The target was YxaF, an HTH-type transcriptional regulator from Bacillales; the sequence used may be just one domain of it. The site lay mainly along the target's helical surface, where hydrophobic isoleucines and a leucine sat among charged side chains beside a short loop.

Target sequence: MNSKNDSRDNILAAATRLFHLQGYHATGLNQILKESGAPKGSLYYHFPNGKEQLAIEAVHRMAEFVEADILKSLNKEVSAVTGIQNHILKMVDCFNEVDTLEGIPIGIVAAETSLISEPLRLACQAAFEKWEETYRICLIKEGFELEHATKLSMLINSMIEGAITRCLTNKNGQPLQVVAEYLPTLLKK

Starting 64-residue minibinder: SDELFAFFEDVLESYFKVKKEKGKKVTDEEEEEFKKMFKHFVDDDEDKKRIDKLVEKFFKKARA

Modelled complex:
């Protein structure tokens, strides 16, 4: 019995992986279709607005995945600082293993598309705000003041996205490891 | 989910503990900020109403 949901999910998963590995412009619809294993014609059936629609949905998928990972850290009864450190160190492991970029935030897509696609700019903005709100609620639970937590959450996200760029050029997770190391010093109440 | 709402309660409890230790009063602006913040994590209207009720309950208690 064929399931249309399996094809749609496979296409979206392939797009999410490829956009994060090689960016928006370098990723073609034929490549996504091949990587997904979905039948020809099914891509436009499920995603009638094509590559831009796929990218928007891929950004949303990654945003939810990263949010869930951060929230999982909140539920481990560790300090907010330690929970955020653990989240960053998972990303370090991804870079040190070379072959996997799953769970890597969307900064490359955001940098590539924000000046040329308003819908993608807005999707990326919403993703960043979602993650920053997740960091913020962690800090507030730890006893940080509301306005201070807002600024620190933006700083955390900015450091992570900048460190990811350095990890890509270093071909290792060291820049993210440095961010995690200095978080306790930077996250003062 | 019930797990998420338990976390929201923990956040509110932690915040009010700090406010009480510093001898500071809670404000209407803070109440609206918590409602807005928690609503980021839910999609449906029933959860949004549940958030309003939860935050209002805690702020009413803190003002007493």
């Amino acid at each position: 019995m064929n399931s249309k949901n399996d094809s749609r999910d496979n296409i979206l998963a392939a797009a999410t992986r490829l956009f994060h590995l090689q960016g928006y412009h370098a990723t073609g619809l034929n490549q996504i279709l091949k990587e997904s294993g979905a039948p020809k014609g099914s891509l436009y059936y499920h995603f009638p607005n094509g590559k831009e629609q796929l990218a928007i949905e891929a950004v949303h998928r990654m945003a939810e995945f990263v949010e869930a990972d951060i929230l999982k850290s909140l539920n481990k009864e560790v300090s907010a600082v330690t929970g955020i450190q653990n989240h960053i160190l998972k990303m370090v492991d991804c870079f040190n293993e070379v072959d996997t970029l799953e769970g890597i935030p969307i900064g490359i897509v955001a940098a590539e598309t924000s000046l040329i696609s308003e819908p993608l700019r807005l999707a990326c903005q919403a993703a960043f705000e979602k993650w920053e709100e997740t960091y913020r609620i962690c800090l507030i639970k730890e006893g940080f003041e509301l306005e201070h937590a807002t600024k620190l959450s933006m700083l955390i996200n900015s450091m992570i996205e900048g460190a990811i760029t350095r990890c890509l050029t270093n071909k290792n997770g060291q820049p993210l490891q440095v961010v995690a190391e200095y978080l306790p010093t930077l996250l003062k109440k | 989910s019930d797990e998420l709402f338990a976390f929201f309660e923990d956040v509110l409890e932690s915040y009010f503990k700090v406010k009480k230790e510093k001898g500071k009063k809670v404000t209407d602006e803070e109440e609206e900020e918590f409602k807005k913040m928690f609503k980021h994590f839910v999609d449906d209207d029933e959860d949004k109403k549940r958030i309003d009720k939860l935050v209002e309950k805690f702020f009413k208690k803190a003002r007493a």

All structures and binding outcomes here were predicted by computation, and none was measured. Residues numbered up to 64 belong to the binder, and all higher numbers to the target. At the start, the binder's first helix lay against the target's I137 and K141, while its second ran from L146 past I140 to E133. Each trial was compared with the parent sequence, the best design up to that point.

Trial 1 swapped F to Y at position 7 and D to E at position 10, both in the first helix, and computed binding went up. Y7 rested on the target's I137 and K141 just as F7 had. D10 had only grazed K141, whereas the longer E10 lay against it and formed a salt bridge. That extra reach is a plausible cause, though the swaps were not tested separately. Both entered the parent sequence.

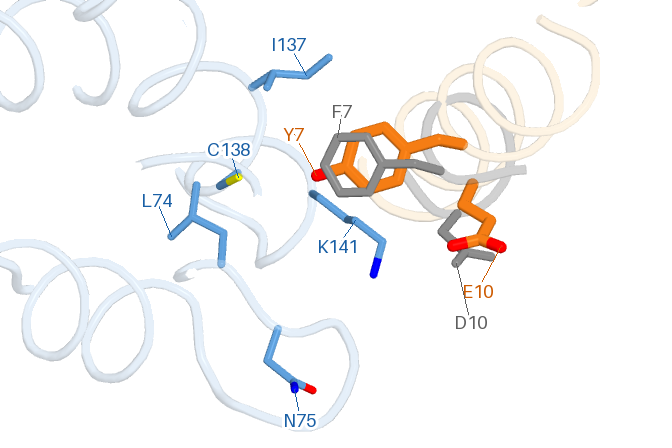
F to Y at position 7 and D to E at position 10 near I137 and K141, with old side chains gray, new ones orange and target residues blue. Here and below, any dashes link polar atoms that lie close in one sampled model; a bond that most other predictions lack is treated as absent in the text.

Trial 2 paired Y to E at position 7 with V to G at position 11, and ranked far lower. Both original residues had covered the target's I137 and K141, and the variant had no reliable predicted placement. Glutamate puts charge beside a greasy surface, and glycine removes a side chain and loosens helices, so either could have been responsible.

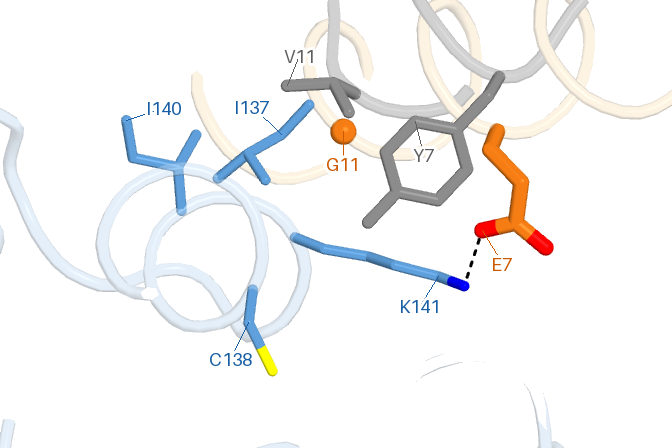
Y to E at position 7 and V to G at position 11, with I137, I140 and K141.

With V to M at position 11 and K to L at position 22, trial 3 sent computed binding sharply down. No trustworthy complex emerged. Methionine may have been too long for the space V11 occupied against I137 and K141, while leucine could not reproduce the salt bridge from K22 to the target's E145.

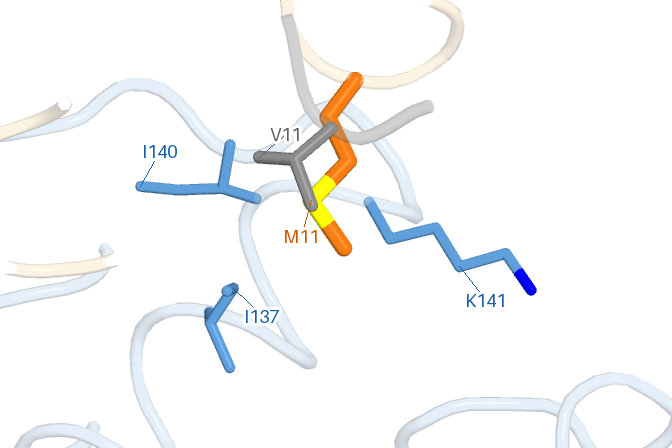
V to M at position 11, with I137, I140 and K141.

Trial 4, V to Q at position 11 plus S to Y at position 14, ranked much lower. S14 had hydrogen-bonded to the backbone of the target's K141, suggesting a close approach with little room for a ring, and glutamine brought a polar group to V11's hydrophobic spot. The binder's position was too uncertain to test either explanation.

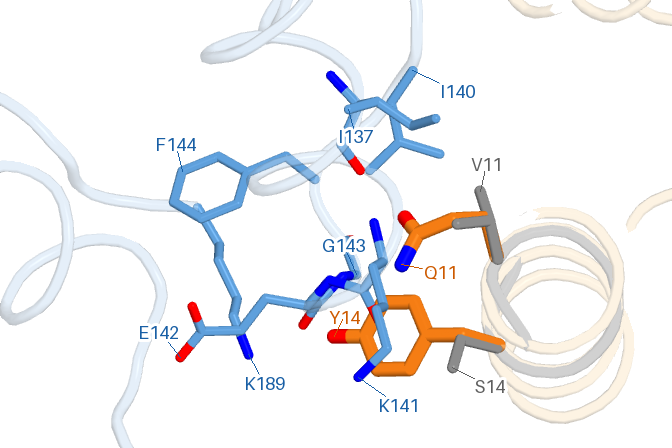
V to Q at position 11 and S to Y at position 14, overlaid on the earlier pose near I137, K141 and G143.

In trial 5, the second helix took E to D at position 30 and F to L at position 41, and computed binding went up. E30 had sat close to the like charge of the target's E145; the shorter D30 still touched L146 without that pairing, presumably easing repulsion. L41 met E67 instead of the E133, T134 and I137 that F41 had covered. Elsewhere, S14 gained hydrogen bonds to the backbone of I140 and G143, although some hydrophobic contacts were lost. Both swaps were kept.

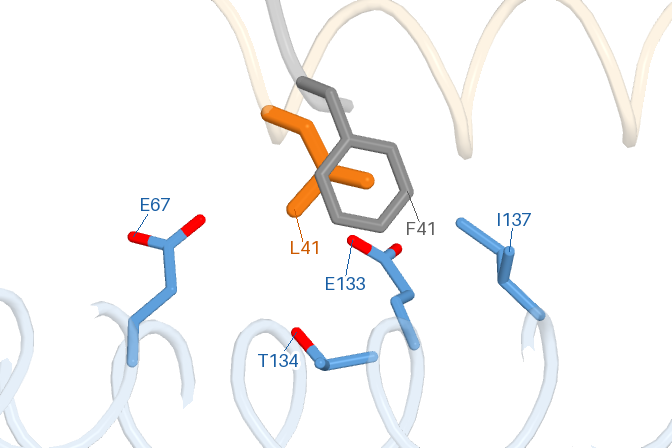
F to L at position 41, with E67, E133, T134 and I137.

Trial 6 combined V to E at position 11 with D to T at position 30, and ranked far lower. V11 had been nestled against I137, I140 and K141, and D30 against L146. With no dependable structure the cause stayed open, but burying a carboxylate among isoleucines would likely be costly.

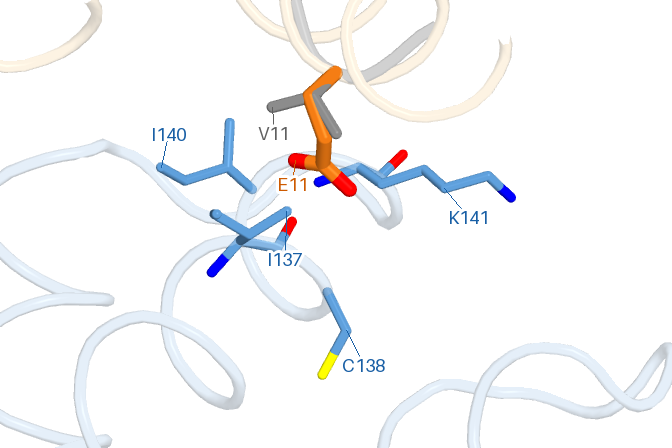
V to E at position 11, overlaid on the earlier pose beside I137, I140 and K141.

Trial 7 made one swap, S to Q at position 14, and computed binding went down. Glutamine touched K141 and G143 but lost serine's hydrogen bonds to the backbone of I140, K141 and G143. Polarity alone apparently did not suffice where the helix met the target's loop; a short side chain seemed to fit better.

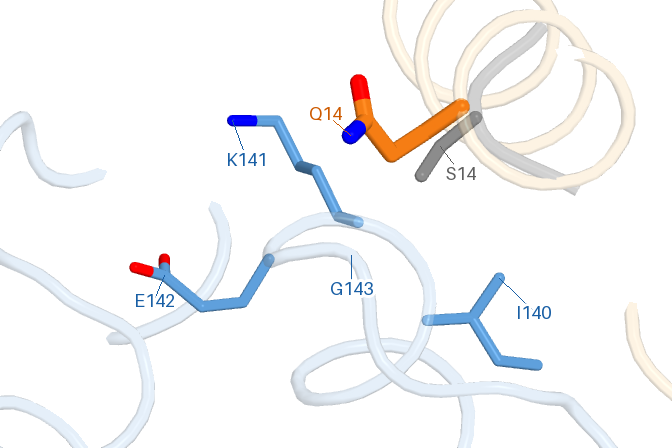
S to Q at position 14, with I140, K141, E142 and G143.

Y to Q at position 15 and M to F at position 37 made up trial 8, which ranked far below the parent sequence. Y15 had leaned on L146, and M37 on E133, R136 and I137. The variant could not be placed with confidence. Losing the ring at 15 or replacing flexible methionine with a rigid ring at 37 might each have disrupted the fit.

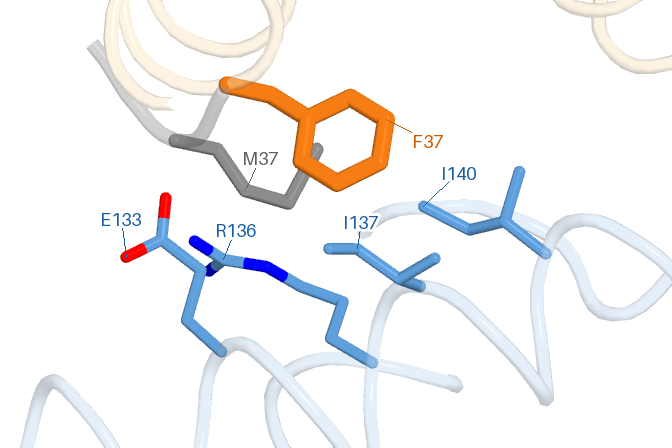
M to F at position 37, with E133, R136, I137 and I140.

Trial 9 swapped L back to F at position 41, and computed binding went up. The ring left E67 and again covered E133, T134 and I137. F8 regained I137, M37 reached I140 and E33 touched L146, though H40 lost a hydrogen bond to E133. This became the parent sequence. It differed from the trial 1 design only by D30, so trial 5's gain appeared to come from that swap, despite the leucine.

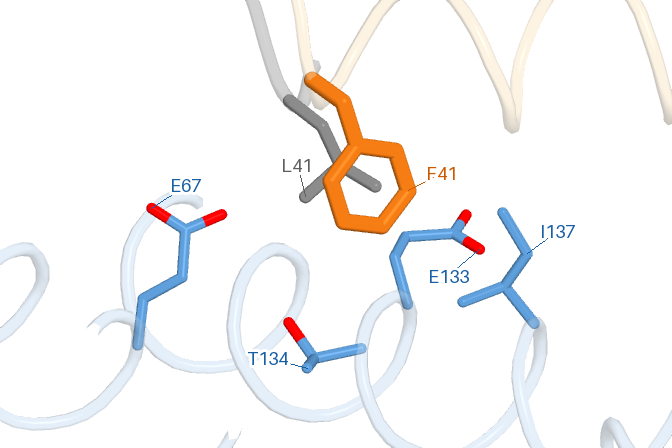
L to F at position 41, with E67, E133, T134 and I137.

For trial 10, K to R at position 24 in the binder's loop left computed binding about unchanged. Both residues formed a salt bridge with E145, suggesting that either positive group served. K24 stayed.

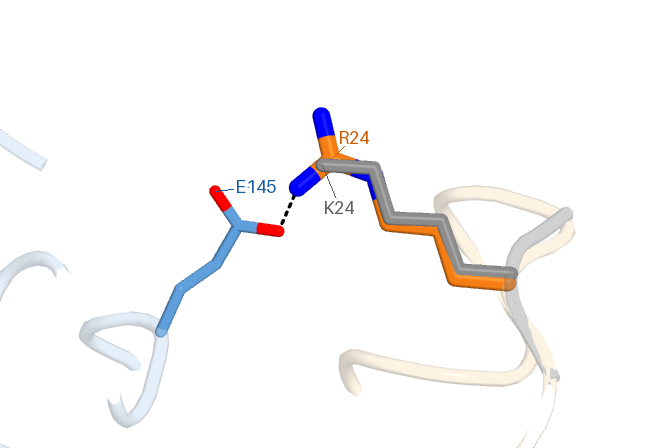
K to R at position 24, with E145.

Trial 11 swapped Y to W at position 7 and ranked lower. Tryptophan still lay on I137 and K141 and also reached C138. The contacts did not explain the drop, but a larger ring brought no predicted benefit.

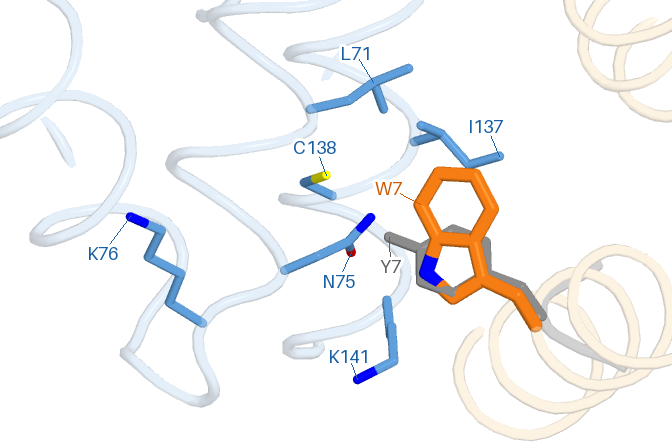
Y to W at position 7, with I137, C138 and K141.

After E to Y at position 10 and H to Y at position 40 in trial 12, computed binding went down. Y10 touched K76 and K141 but gave up the salt bridge. Y40 kept histidine's contact with E133, added K130 and hydrogen-bonded to E129. Meanwhile, Y15 and E33 came away from L146. The new contacts at the edges seemingly failed to offset these losses, though neither swap could be singled out.

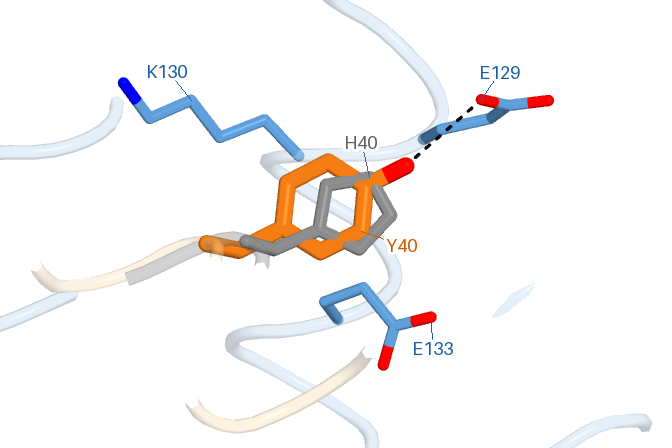
H to Y at position 40, with E129, K130 and E133.

Trial 13 carried M to I at position 37 and H to K at position 40, and ranked lower. K40 touched E133 as histidine had, without forming a salt bridge. I37 met E133 and R136 but no longer I137 or I140. The shorter, branched side chain probably lacked methionine's reach, although it was not tested alone.

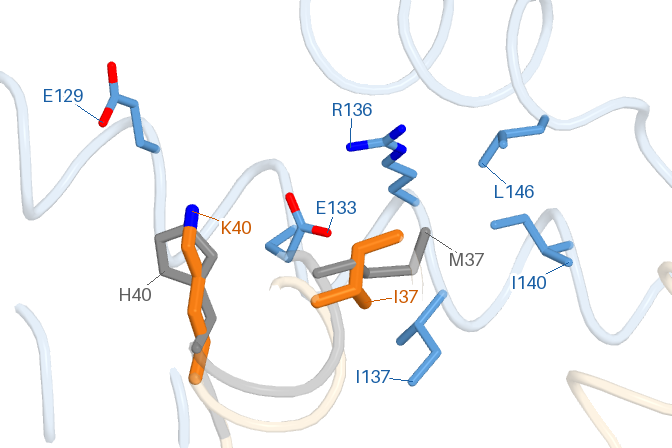
M to I at position 37 and H to K at position 40, with E133, R136, I137 and I140.

Trial 14 joined Y to R at position 7 with M to F at position 37, and computed binding fell steeply. No credible arrangement was predicted. Arginine would put positive charge where Y7 had rested on I137 and K141, and phenylalanine might crowd M37's place against I137 and I140. F37 had also featured in trial 8, but again had a partner swap.

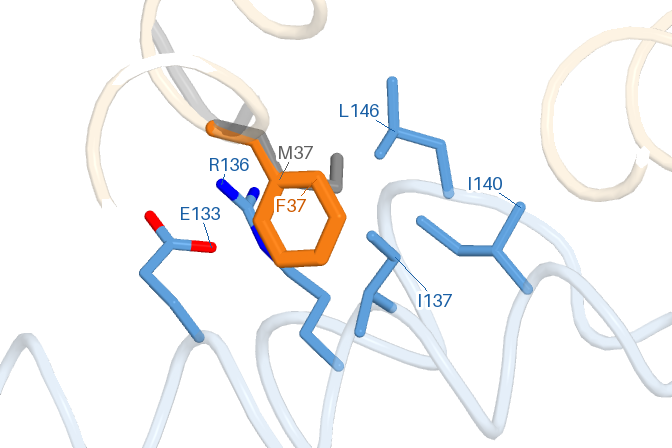
M to F at position 37, overlaid on the earlier pose beside E133, I137 and I140.

In trial 15, F to M at position 41 ranked lower. Methionine touched L71 and left E133, T134 and I137. H40 gained a hydrogen bond to E133, but the contacts of F8, E33 and M37 that had returned in trial 9 disappeared. As with leucine, hydrophobicity alone seemed a poor substitute for the flat ring.

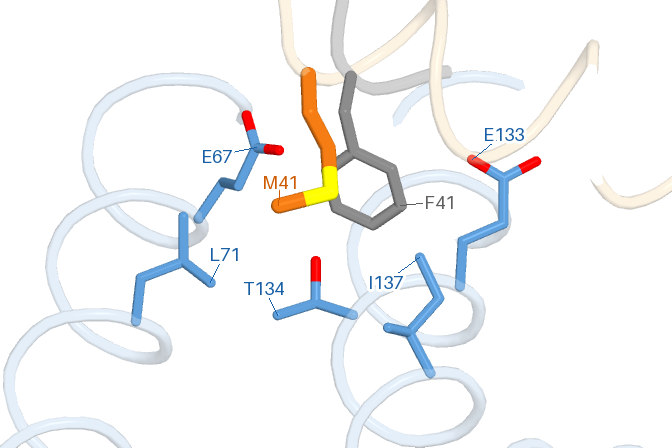
F to M at position 41, with L71, E133, T134 and I137.

Trial 16 swapped F to L at position 34 and M to Q at position 37, and computed binding went far down. Both original residues had touched I140, with M37 also spanning E133 and I137. The complex was too uncertain to interpret, but a smaller residue and a more polar one plausibly weakened the hydrophobic cover.

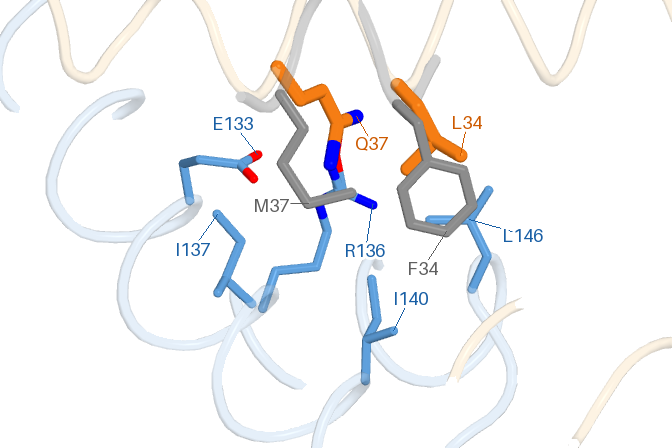
F to L at position 34 and M to Q at position 37, with E133, I137 and I140.

The best design overall came from trial 9. It ranked far higher than the start, had a confidently predicted interface, and retained F to Y at position 7, D to E at position 10 and E to D at position 30.

Final sequence: SDELFAYFEEVLESYFKVKKEKGKKVTDEDEEEFKKMFKHFVDDDEDKKRIDKLVEKFFKKARA

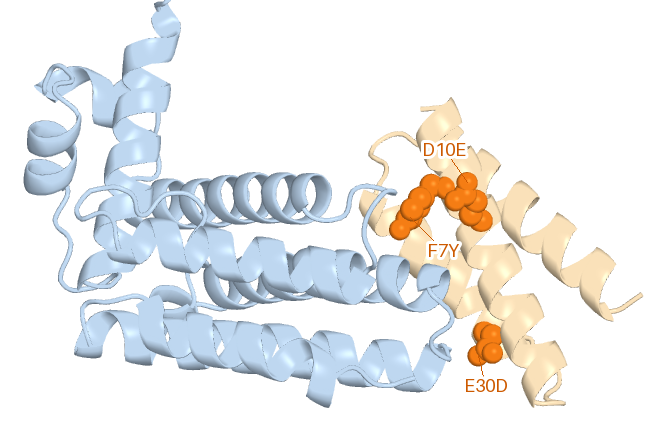
The final complex, with the target pale blue, the binder pale orange and side chains that differ from the start as orange spheres.

The predictions favored a close hydrophobic fit over the target's I137 and I140, supplied by the binder's Y7, F8, V11, F34, M37, F38 and F41. Phenylalanine was preferred to leucine or methionine at 41, and tyrosine to tryptophan at 7. Compact valine at 11 and flexible methionine at 37 looked worth keeping, since every variant replacing them ranked lower, though always alongside another swap. Position 14 favored small serine, hydrogen-bonded to the target's backbone.

Around that core, the favored design matched charges: E10 with the target's K141, E33 with R136, and lysine or arginine at 24 with E145. At 30, aspartate was preferred to glutamate, probably because it kept its charge away from E145. The predictions argued against charged or polar residues over the isoleucines, longer side chains at 14, and bulk added merely to touch more of the target.